The target was a bacterial DUF7000 domain-containing protein.

Target sequence: MKTLNEQIESYTQQLRRGEIQIAYKGILAFMGKLRAAFIKKYPHYDVSNIYPGYLDMSYFSLSTKSLKDQGLKIAIVYLHEKGSFEGWLSARNRDIARNYKLVLNNLSDEINIFHDQDNQDAIMECILIDTPDFEDQAQLINVIDQRVEKFVAAIINH

Starting nanobody (the binder, numbered sequentially along the chain): QVQLVESGGGLVQAGGSLRLSCTASGRDFDKYSVAWFRQAPGKERDRVSAISADGSQTWYHDSVKGRFTISRDNAKNTVYLQMNSLKPEDTAVYYCAADGRRLVDFLDDFDYWGQGTQVTVSS

In silico complex, binder last:
Amino acid sequence: MKTLNEQIESYTQQLRRGEIQIAYKGILAFMGKLRAAFIKKYPHYDVSNIYPGYLDMSYFSLSTKSLKDQGLKIAIVYLHEKGSFEGWLSARNRDIARNYKLVLNNLSDEINIFHDQDNQDAIMECILIDTPDFEDQAQLINVIDQRVEKFVAAIINH
Amino acid sequence: QVQLVESGGGLVQAGGSLRLSCTASGRDFDKYSVAWFRQAPGKERDRVSAISADGSQTWYHDSVKGRFTISRDNAKNTVYLQMNSLKPEDTAVYYCAADGRRLVDFLDDFDYWGQGTQVTVSS
């Protein structure tokens, strides 16, 4: 196994290339644009600040009136190690989560809906985009928005 | 598995400052997210602030943004809430709570709770 000193040296060497800093800043800047687009399109939604994280995940949350009434929230998550965007359905507490897991299991066969058993933060996950193209950010926003709308609609209409 | 003890509460005049501490017993405190809640007499318990296990993400209720700062020292198994510019409306029993989940800005049912510490802000 590598020592901490070896891990830090590898970290330092990769940072000297400059590519990590550009990529991280670009991903977070895109998430800022995405968040702003959701605020503009859904003025009655509660949209959180961006939580940048430490290269594991970066996310923000949204909550519609219907989701709030049921104790639910959607997180829009960029998973840095996967290079993909996911939507996570989360519950305010474990009683709500348990009730919705039983009801929502039938939705797992639609629109890239799944559940990672190791993810305690989500009742279910939706793949928003597997291989995002950050060179066409307007289209990337449009695809994510459409997938989030379908995910929310599936949850509300179950 | 985890026991939490709050300290640092007390009586303070408006405009003053207090620092609350939440000290955990047991191993692996660095795997738990921590939140501060408060409950005033006759009111429901409200989330005040939260911090992720590694400290990478923090959350603040709008009523305390800019006045309160949450931080953690995992070497001491301690989470702090620095409360500045205190107002009489901040009077409450303050509880720390810990949980293994990461999306801390939403939860109201943490697995572990402290007993609470009284904060009273006089006008």

All structures and binding outcomes described here came from computation, not from experiment.

Trial 1 put arginine in place of Ser56 in the binder's CDR2 and threonine in place of Leu107 in CDR3, for a large predicted loss against the starting design, the first incumbent. Ser56 had rested against target Tyr54, while Leu107 had only grazed target Ala91 and Arg92. The variant could not be placed reliably, and neither substitution could be blamed individually.

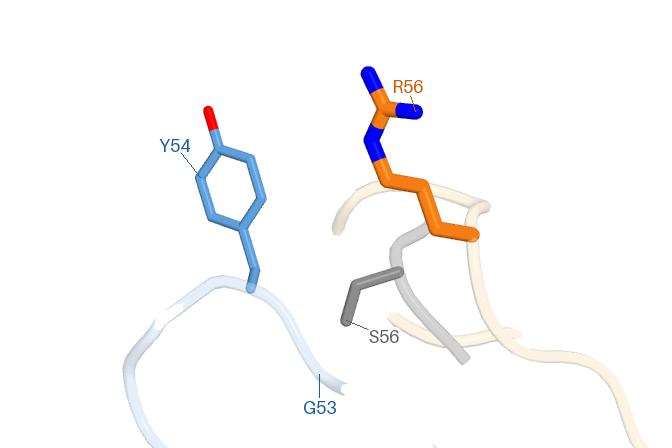
Arginine in place of binder Ser56, with the old side chain in gray, the new one in orange and target Gly53 and Tyr54 in blue. Throughout, dashed lines are the polar contacts of just the one model drawn; a bond that most other predictions lack is treated as absent in the text.

In trial 2, leucine in place of Asp108 (CDR3) was predicted to impair binding. Leucine kept the packing and the backbone-to-backbone hydrogen bond with target Arg92. It lost the aspartate's salt bridge to that arginine and its hydrogen bond to target Asn93, suggesting that this polar loop favored a carboxylate over a hydrocarbon.

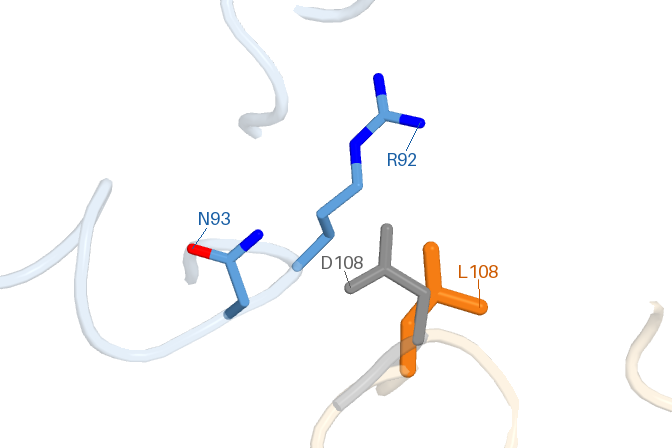
Leucine in place of binder Asp108, with target Arg92 and Asn93.

Serine in place of Asp54 (CDR2), in trial 3, left predicted binding essentially unchanged and was not kept. Both residues lay against target Tyr54, so the charge appeared dispensable. Elsewhere, binder Arg102 gained contact with target Trp88, and binder Gln57 lost its hydrogen bond to target Tyr59.

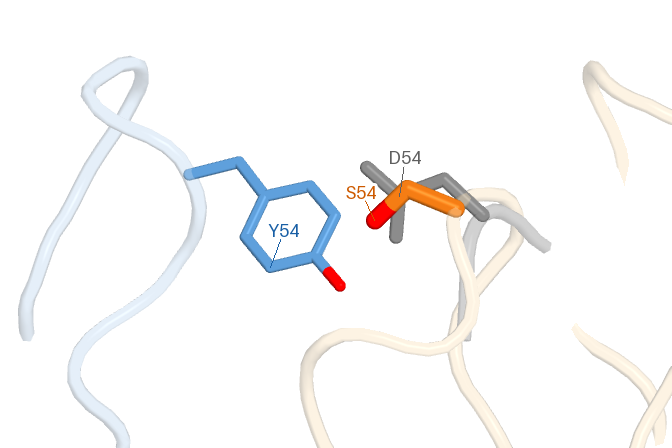
Serine in place of binder Asp54, with target Tyr54.

Trial 4 combined leucine in place of Arg102 with tryptophan in place of Asp108, both in CDR3. The variant was expected to be a much weaker binder, and its position on the target was uncertain. Arg102 had packed against target Met57, hydrogen-bonded to target Asn119 and held target Asp121 through a salt bridge and a backbone hydrogen bond. Neither new side chain could form a salt bridge, which plausibly contributed, although their effects were not separated.

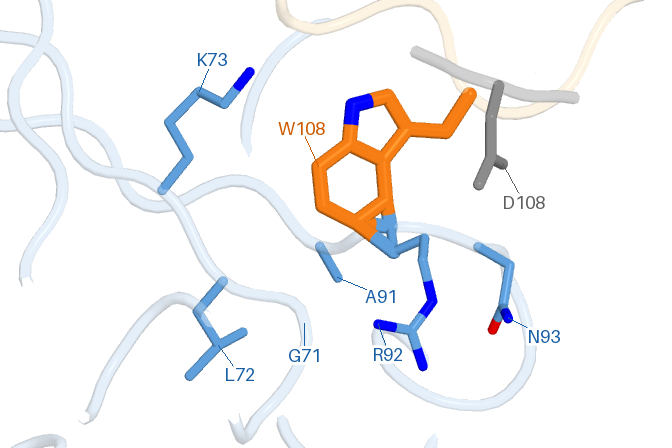
Tryptophan in place of binder Asp108, with target Gly71, Leu72, Lys73, Ala91, Arg92 and Asn93.

With tyrosine in place of Arg101 (CDR3), trial 5 gave a predicted loss. Arginine had lain against target Gln120 and Arg94, despite sharing the latter's charge. Tyrosine removed that repulsion, hydrogen-bonded to Arg94 and packed against Gln120 and target Asp121. Binder Gln57 and Val104 also gained contacts, but hydrogen bonds from Gln57 to target Tyr59 and from binder Asp108 to target Asn93 disappeared. These mixed changes did not clearly explain the result.

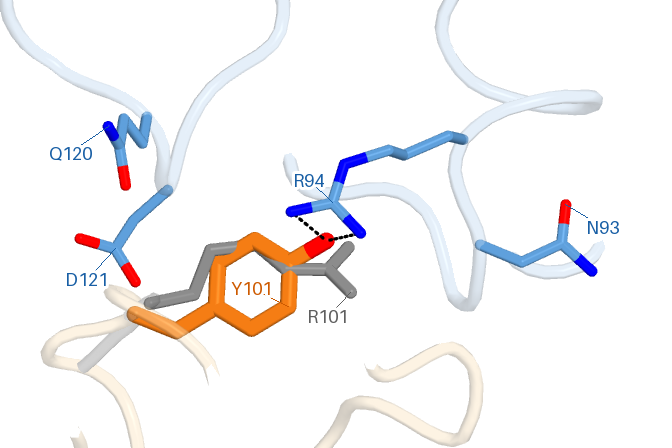
Tyrosine in place of binder Arg101, with target Asn93, Arg94, Gln120 and Asp121.

Asparagine in place of Asp105 (CDR3) was predicted to impair binding severely in trial 6. Aspartate had formed a salt bridge with target Lys73 and a hydrogen bond with target Tyr51, whereas asparagine merely brushed the lysine. Because the two side chains are nearly the same size, the negative charge was probably what mattered.

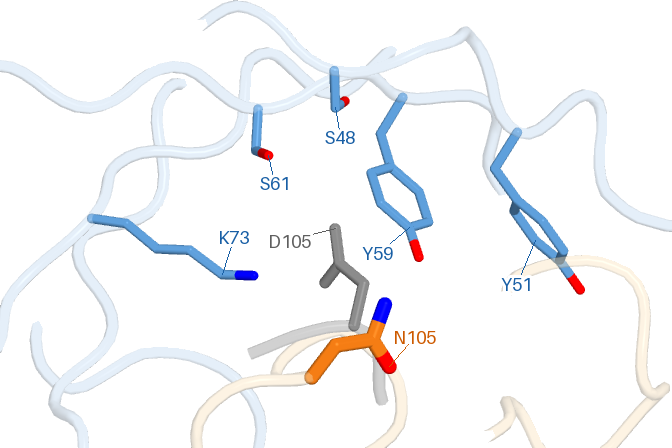
Asparagine in place of binder Asp105, with target Ser48, Tyr51, Tyr59, Ser61 and Lys73.

Trial 7 paired tryptophan in place of Arg101 with asparagine in place of Asp105 and produced a large predicted loss. No dependable binding mode emerged. The asparagine had been very costly alone, so the tryptophan evidently failed to rescue it, but its own effect remained unknown.

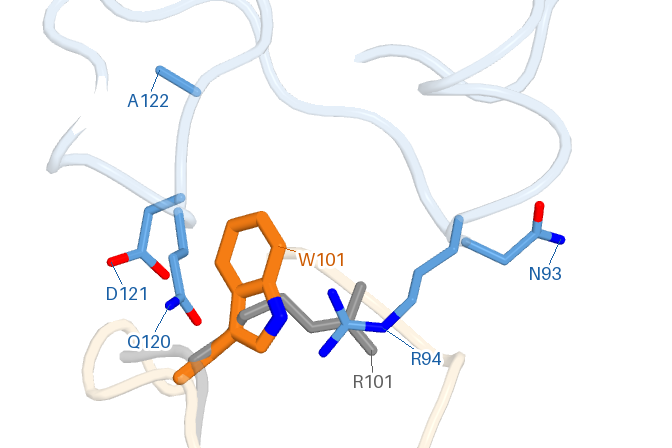
Tryptophan in place of binder Arg101, overlaid on the earlier design's pose, with target Asn93, Arg94, Gln120, Asp121 and Ala122.

Trial 8 put serine in place of Asp54 and valine in place of Phe106 (CDR3). This was a predicted gain, and the variant became the incumbent. Phenylalanine had spread across target Gly71, Leu72, Lys73, Ala91 and Arg92, while valine packed only against target Ser90. Ser54 made just slight contact with the target. Binder Gln57 traded its hydrogen bond to target Tyr59 for one to the backbone of target Met57 and reached target Gly53, and binder Trp59 met target Tyr51. Since the serine alone had been neutral, the gain probably came from valine or the combination, perhaps because a smaller side chain let the binder settle differently.

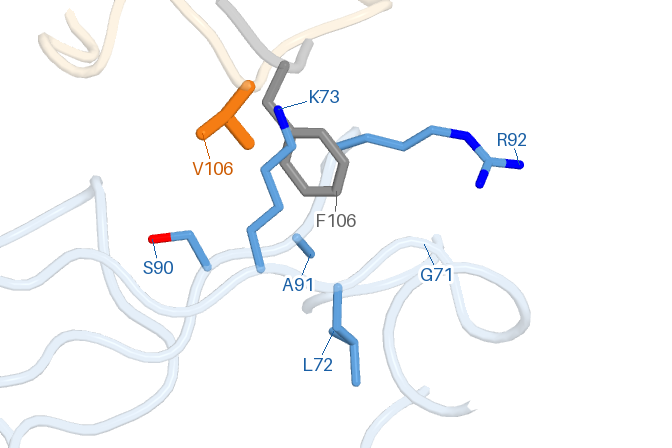
Valine in place of binder Phe106, with target Gly71, Leu72, Lys73, Ser90, Ala91 and Arg92.

Lysine in place of Ser56 and alanine in place of Val104 (CDR3) brought a large predicted loss in trial 9, leaving the complex poorly defined. Ser56 had fitted against target Gly53 and Tyr54, and Val104 had packed against target Tyr51 while its backbone hydrogen-bonded to target Tyr59. A long, charged residue may have suited position 56 poorly, as in trial 1, but alanine also offered less packing surface.

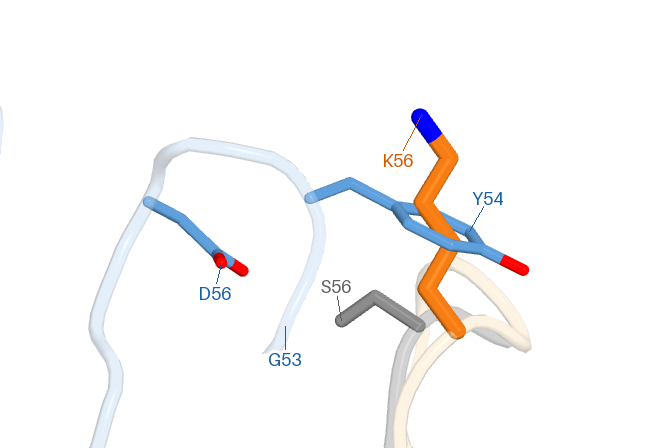
Lysine in place of binder Ser56, overlaid on the earlier design's pose, with target Gly53, Tyr54 and Asp56.

The variant in trial 10, with glutamate in place of Asp109 (CDR3), was expected to be a weaker binder. Both acids packed against target Asn93 and hydrogen-bonded to the backbone of target Arg94. The contacts therefore offered no explanation, although the longer, more flexible side chain may have been costlier to hold still.

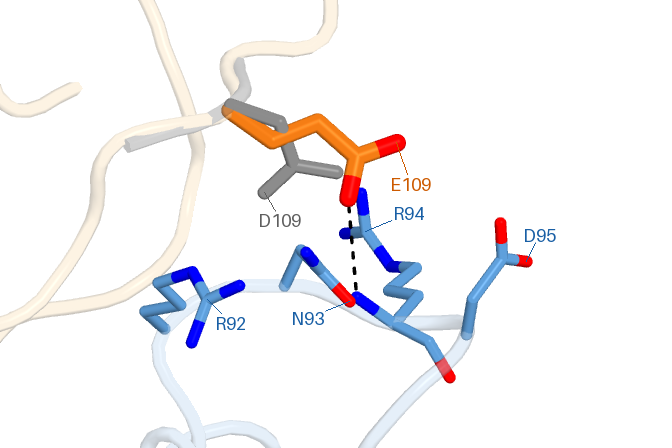
Glutamate in place of binder Asp109, with target Arg92, Asn93, Arg94 and Asp95.

Trial 11 placed glycine in CDR2 in place of Gln57, with no appreciable predicted change, and the incumbent stood. Glutamine had packed against target Tyr51, Gly53 and Tyr59 and bonded to the backbone of target Met57. Glycine scarcely reached Tyr51, and binder Trp59 and Asp105 each lost packing against a target tyrosine. The glutamine's contacts apparently contributed little on balance.

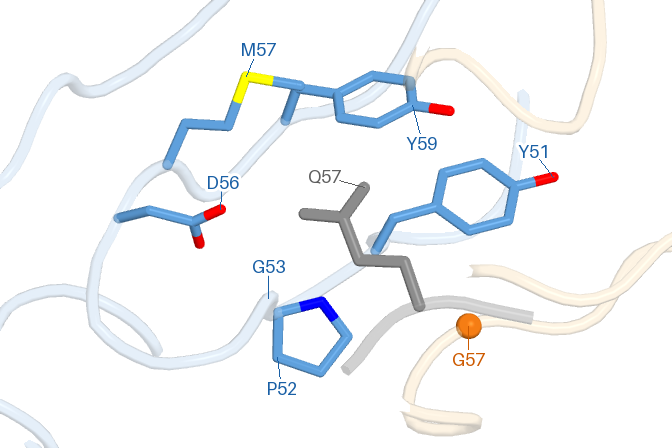
Glycine in place of binder Gln57, with target Tyr51, Pro52, Gly53, Asp56, Met57 and Tyr59.

In trial 12, threonine in place of Ser33 (CDR1) and arginine in place of Thr58 (CDR2) were together predicted to improve binding, and both were carried forward. Position 33 made no lasting contact before or after, and position 58 remained at the fringe of target Tyr51. Binder Ser54 now rested against target Tyr54 and binder Gln57 bonded to the Tyr51 backbone, while binder Asp99 lost its salt bridge to target Arg94. The benefit was probably indirect and could not be assigned to either substitution.

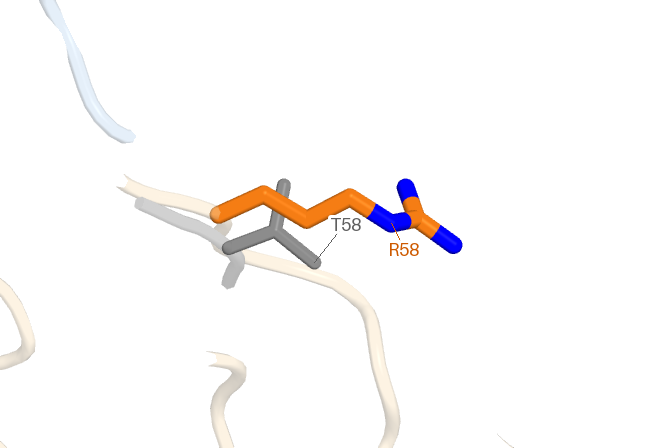
Arginine in place of binder Thr58, with no target residue near enough to be drawn.

A variant with lysine in place of Arg58 and glutamate in place of Leu103 (CDR3) was expected to be a far weaker binder in trial 13, and it found no convincing placement. Arg58 had been peripheral, whereas Leu103 had nestled among target Tyr59, Ala75, Trp88 and Asp121, bonding to Asp121 through the backbone. Putting an acid in this largely hydrophobic site, beside another acid, was the likelier cause, though it was not tested alone.

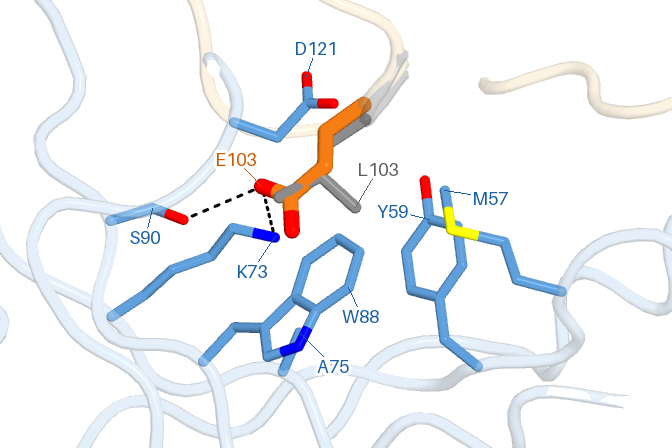
Glutamate in place of binder Leu103, with target Met57, Tyr59, Lys73, Ala75, Trp88, Ser90 and Asp121.

Trial 14 introduced tryptophan in place of Asp99 (CDR3) and tyrosine in place of Leu103, at a heavy predicted cost to binding. The model gave no trustworthy arrangement for the complex. Asp99 had by then only skimmed target Arg94. Tyrosine may have been too bulky or polar for the leucine's site, but the tryptophan could also have disturbed the loop.

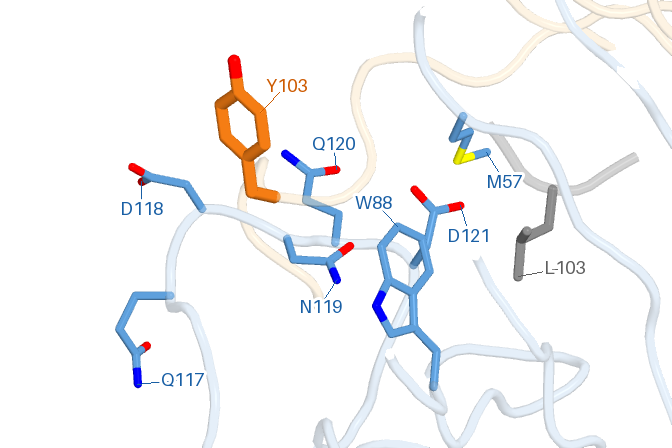
Tyrosine in place of binder Leu103, overlaid on the earlier design's pose, with target Met57, Trp88, Gln117, Asp118, Asn119, Gln120 and Asp121.

Tyrosine in place of Leu107 yielded a predicted gain in trial 15 and was retained. Where leucine had hardly met target Ala91 and Arg92, tyrosine hydrogen-bonded to target Asp121, presumably through its hydroxyl. Binder Asp99 regained its salt bridge to target Arg94, and binder Asp109 added a salt bridge and a backbone hydrogen bond to the same arginine. Binder Arg102 lost packing against Asp121 but kept its polar bonds there. The new anchor may have steadied CDR3.

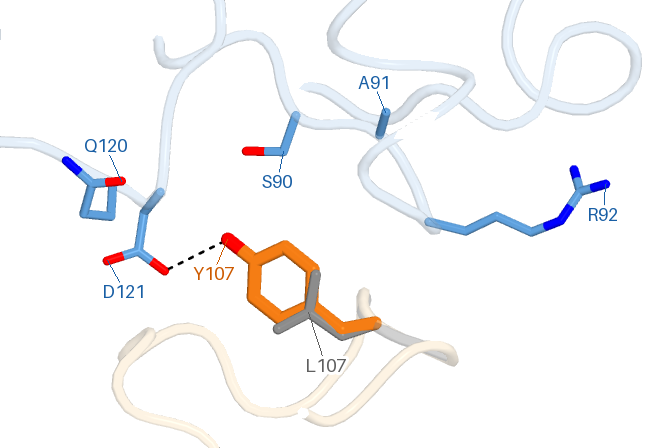
Tyrosine in place of binder Leu107, with target Ser90, Ala91, Arg92, Gln120 and Asp121.

This variant, carrying Thr33, Ser54, Arg58, Val106 and Tyr107, was the best overall. It had a confidently modelled interface and was expected to be a much stronger binder than the starting design.

Final sequence: QVQLVESGGGLVQAGGSLRLSCTASGRDFDKYTVAWFRQAPGKERDRVSAISASGSQRWYHDSVKGRFTISRDNAKNTVYLQMNSLKPEDTAVYYCAADGRRLVDVYDDFDYWGQGTQVTVSS

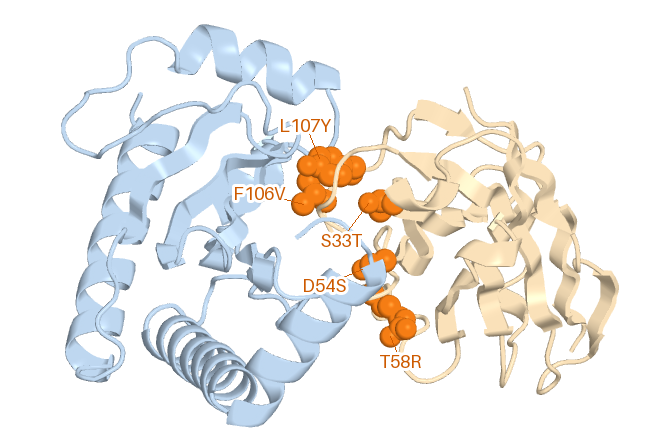
The final complex, with the target in pale blue, the binder in pale orange and side chains differing from the start as orange spheres.

For this target, the predictions favored an interface carried by CDR3, with acids facing the target's basic residues. These were binder Asp105 at Lys73, Asp108 beside Arg92, and Asp109, supported by Asp99 and Asp111, at Arg94. Target Asp121 was met by a positive charge from binder Arg102 and a hydrogen bond from binder Tyr107. Compact aliphatic side chains suited the rest of the loop's core, with binder Leu103 against target Tyr59, Ala75 and Trp88, Val104 against target Tyr51, and Val106 against target Ser90. CDR2 covered the target's Tyr51 to Tyr54 loop and tolerated smaller residues at binder positions 54 and 57.

The predictions argued against removing the charge of binder Asp105 or Asp108, lengthening Asp109, or putting tyrosine in place of Arg101. On the weaker evidence of paired substitutions, they also disfavored long basic residues at position 56, leucine at 102, and acidic or bulky aromatic residues at 103.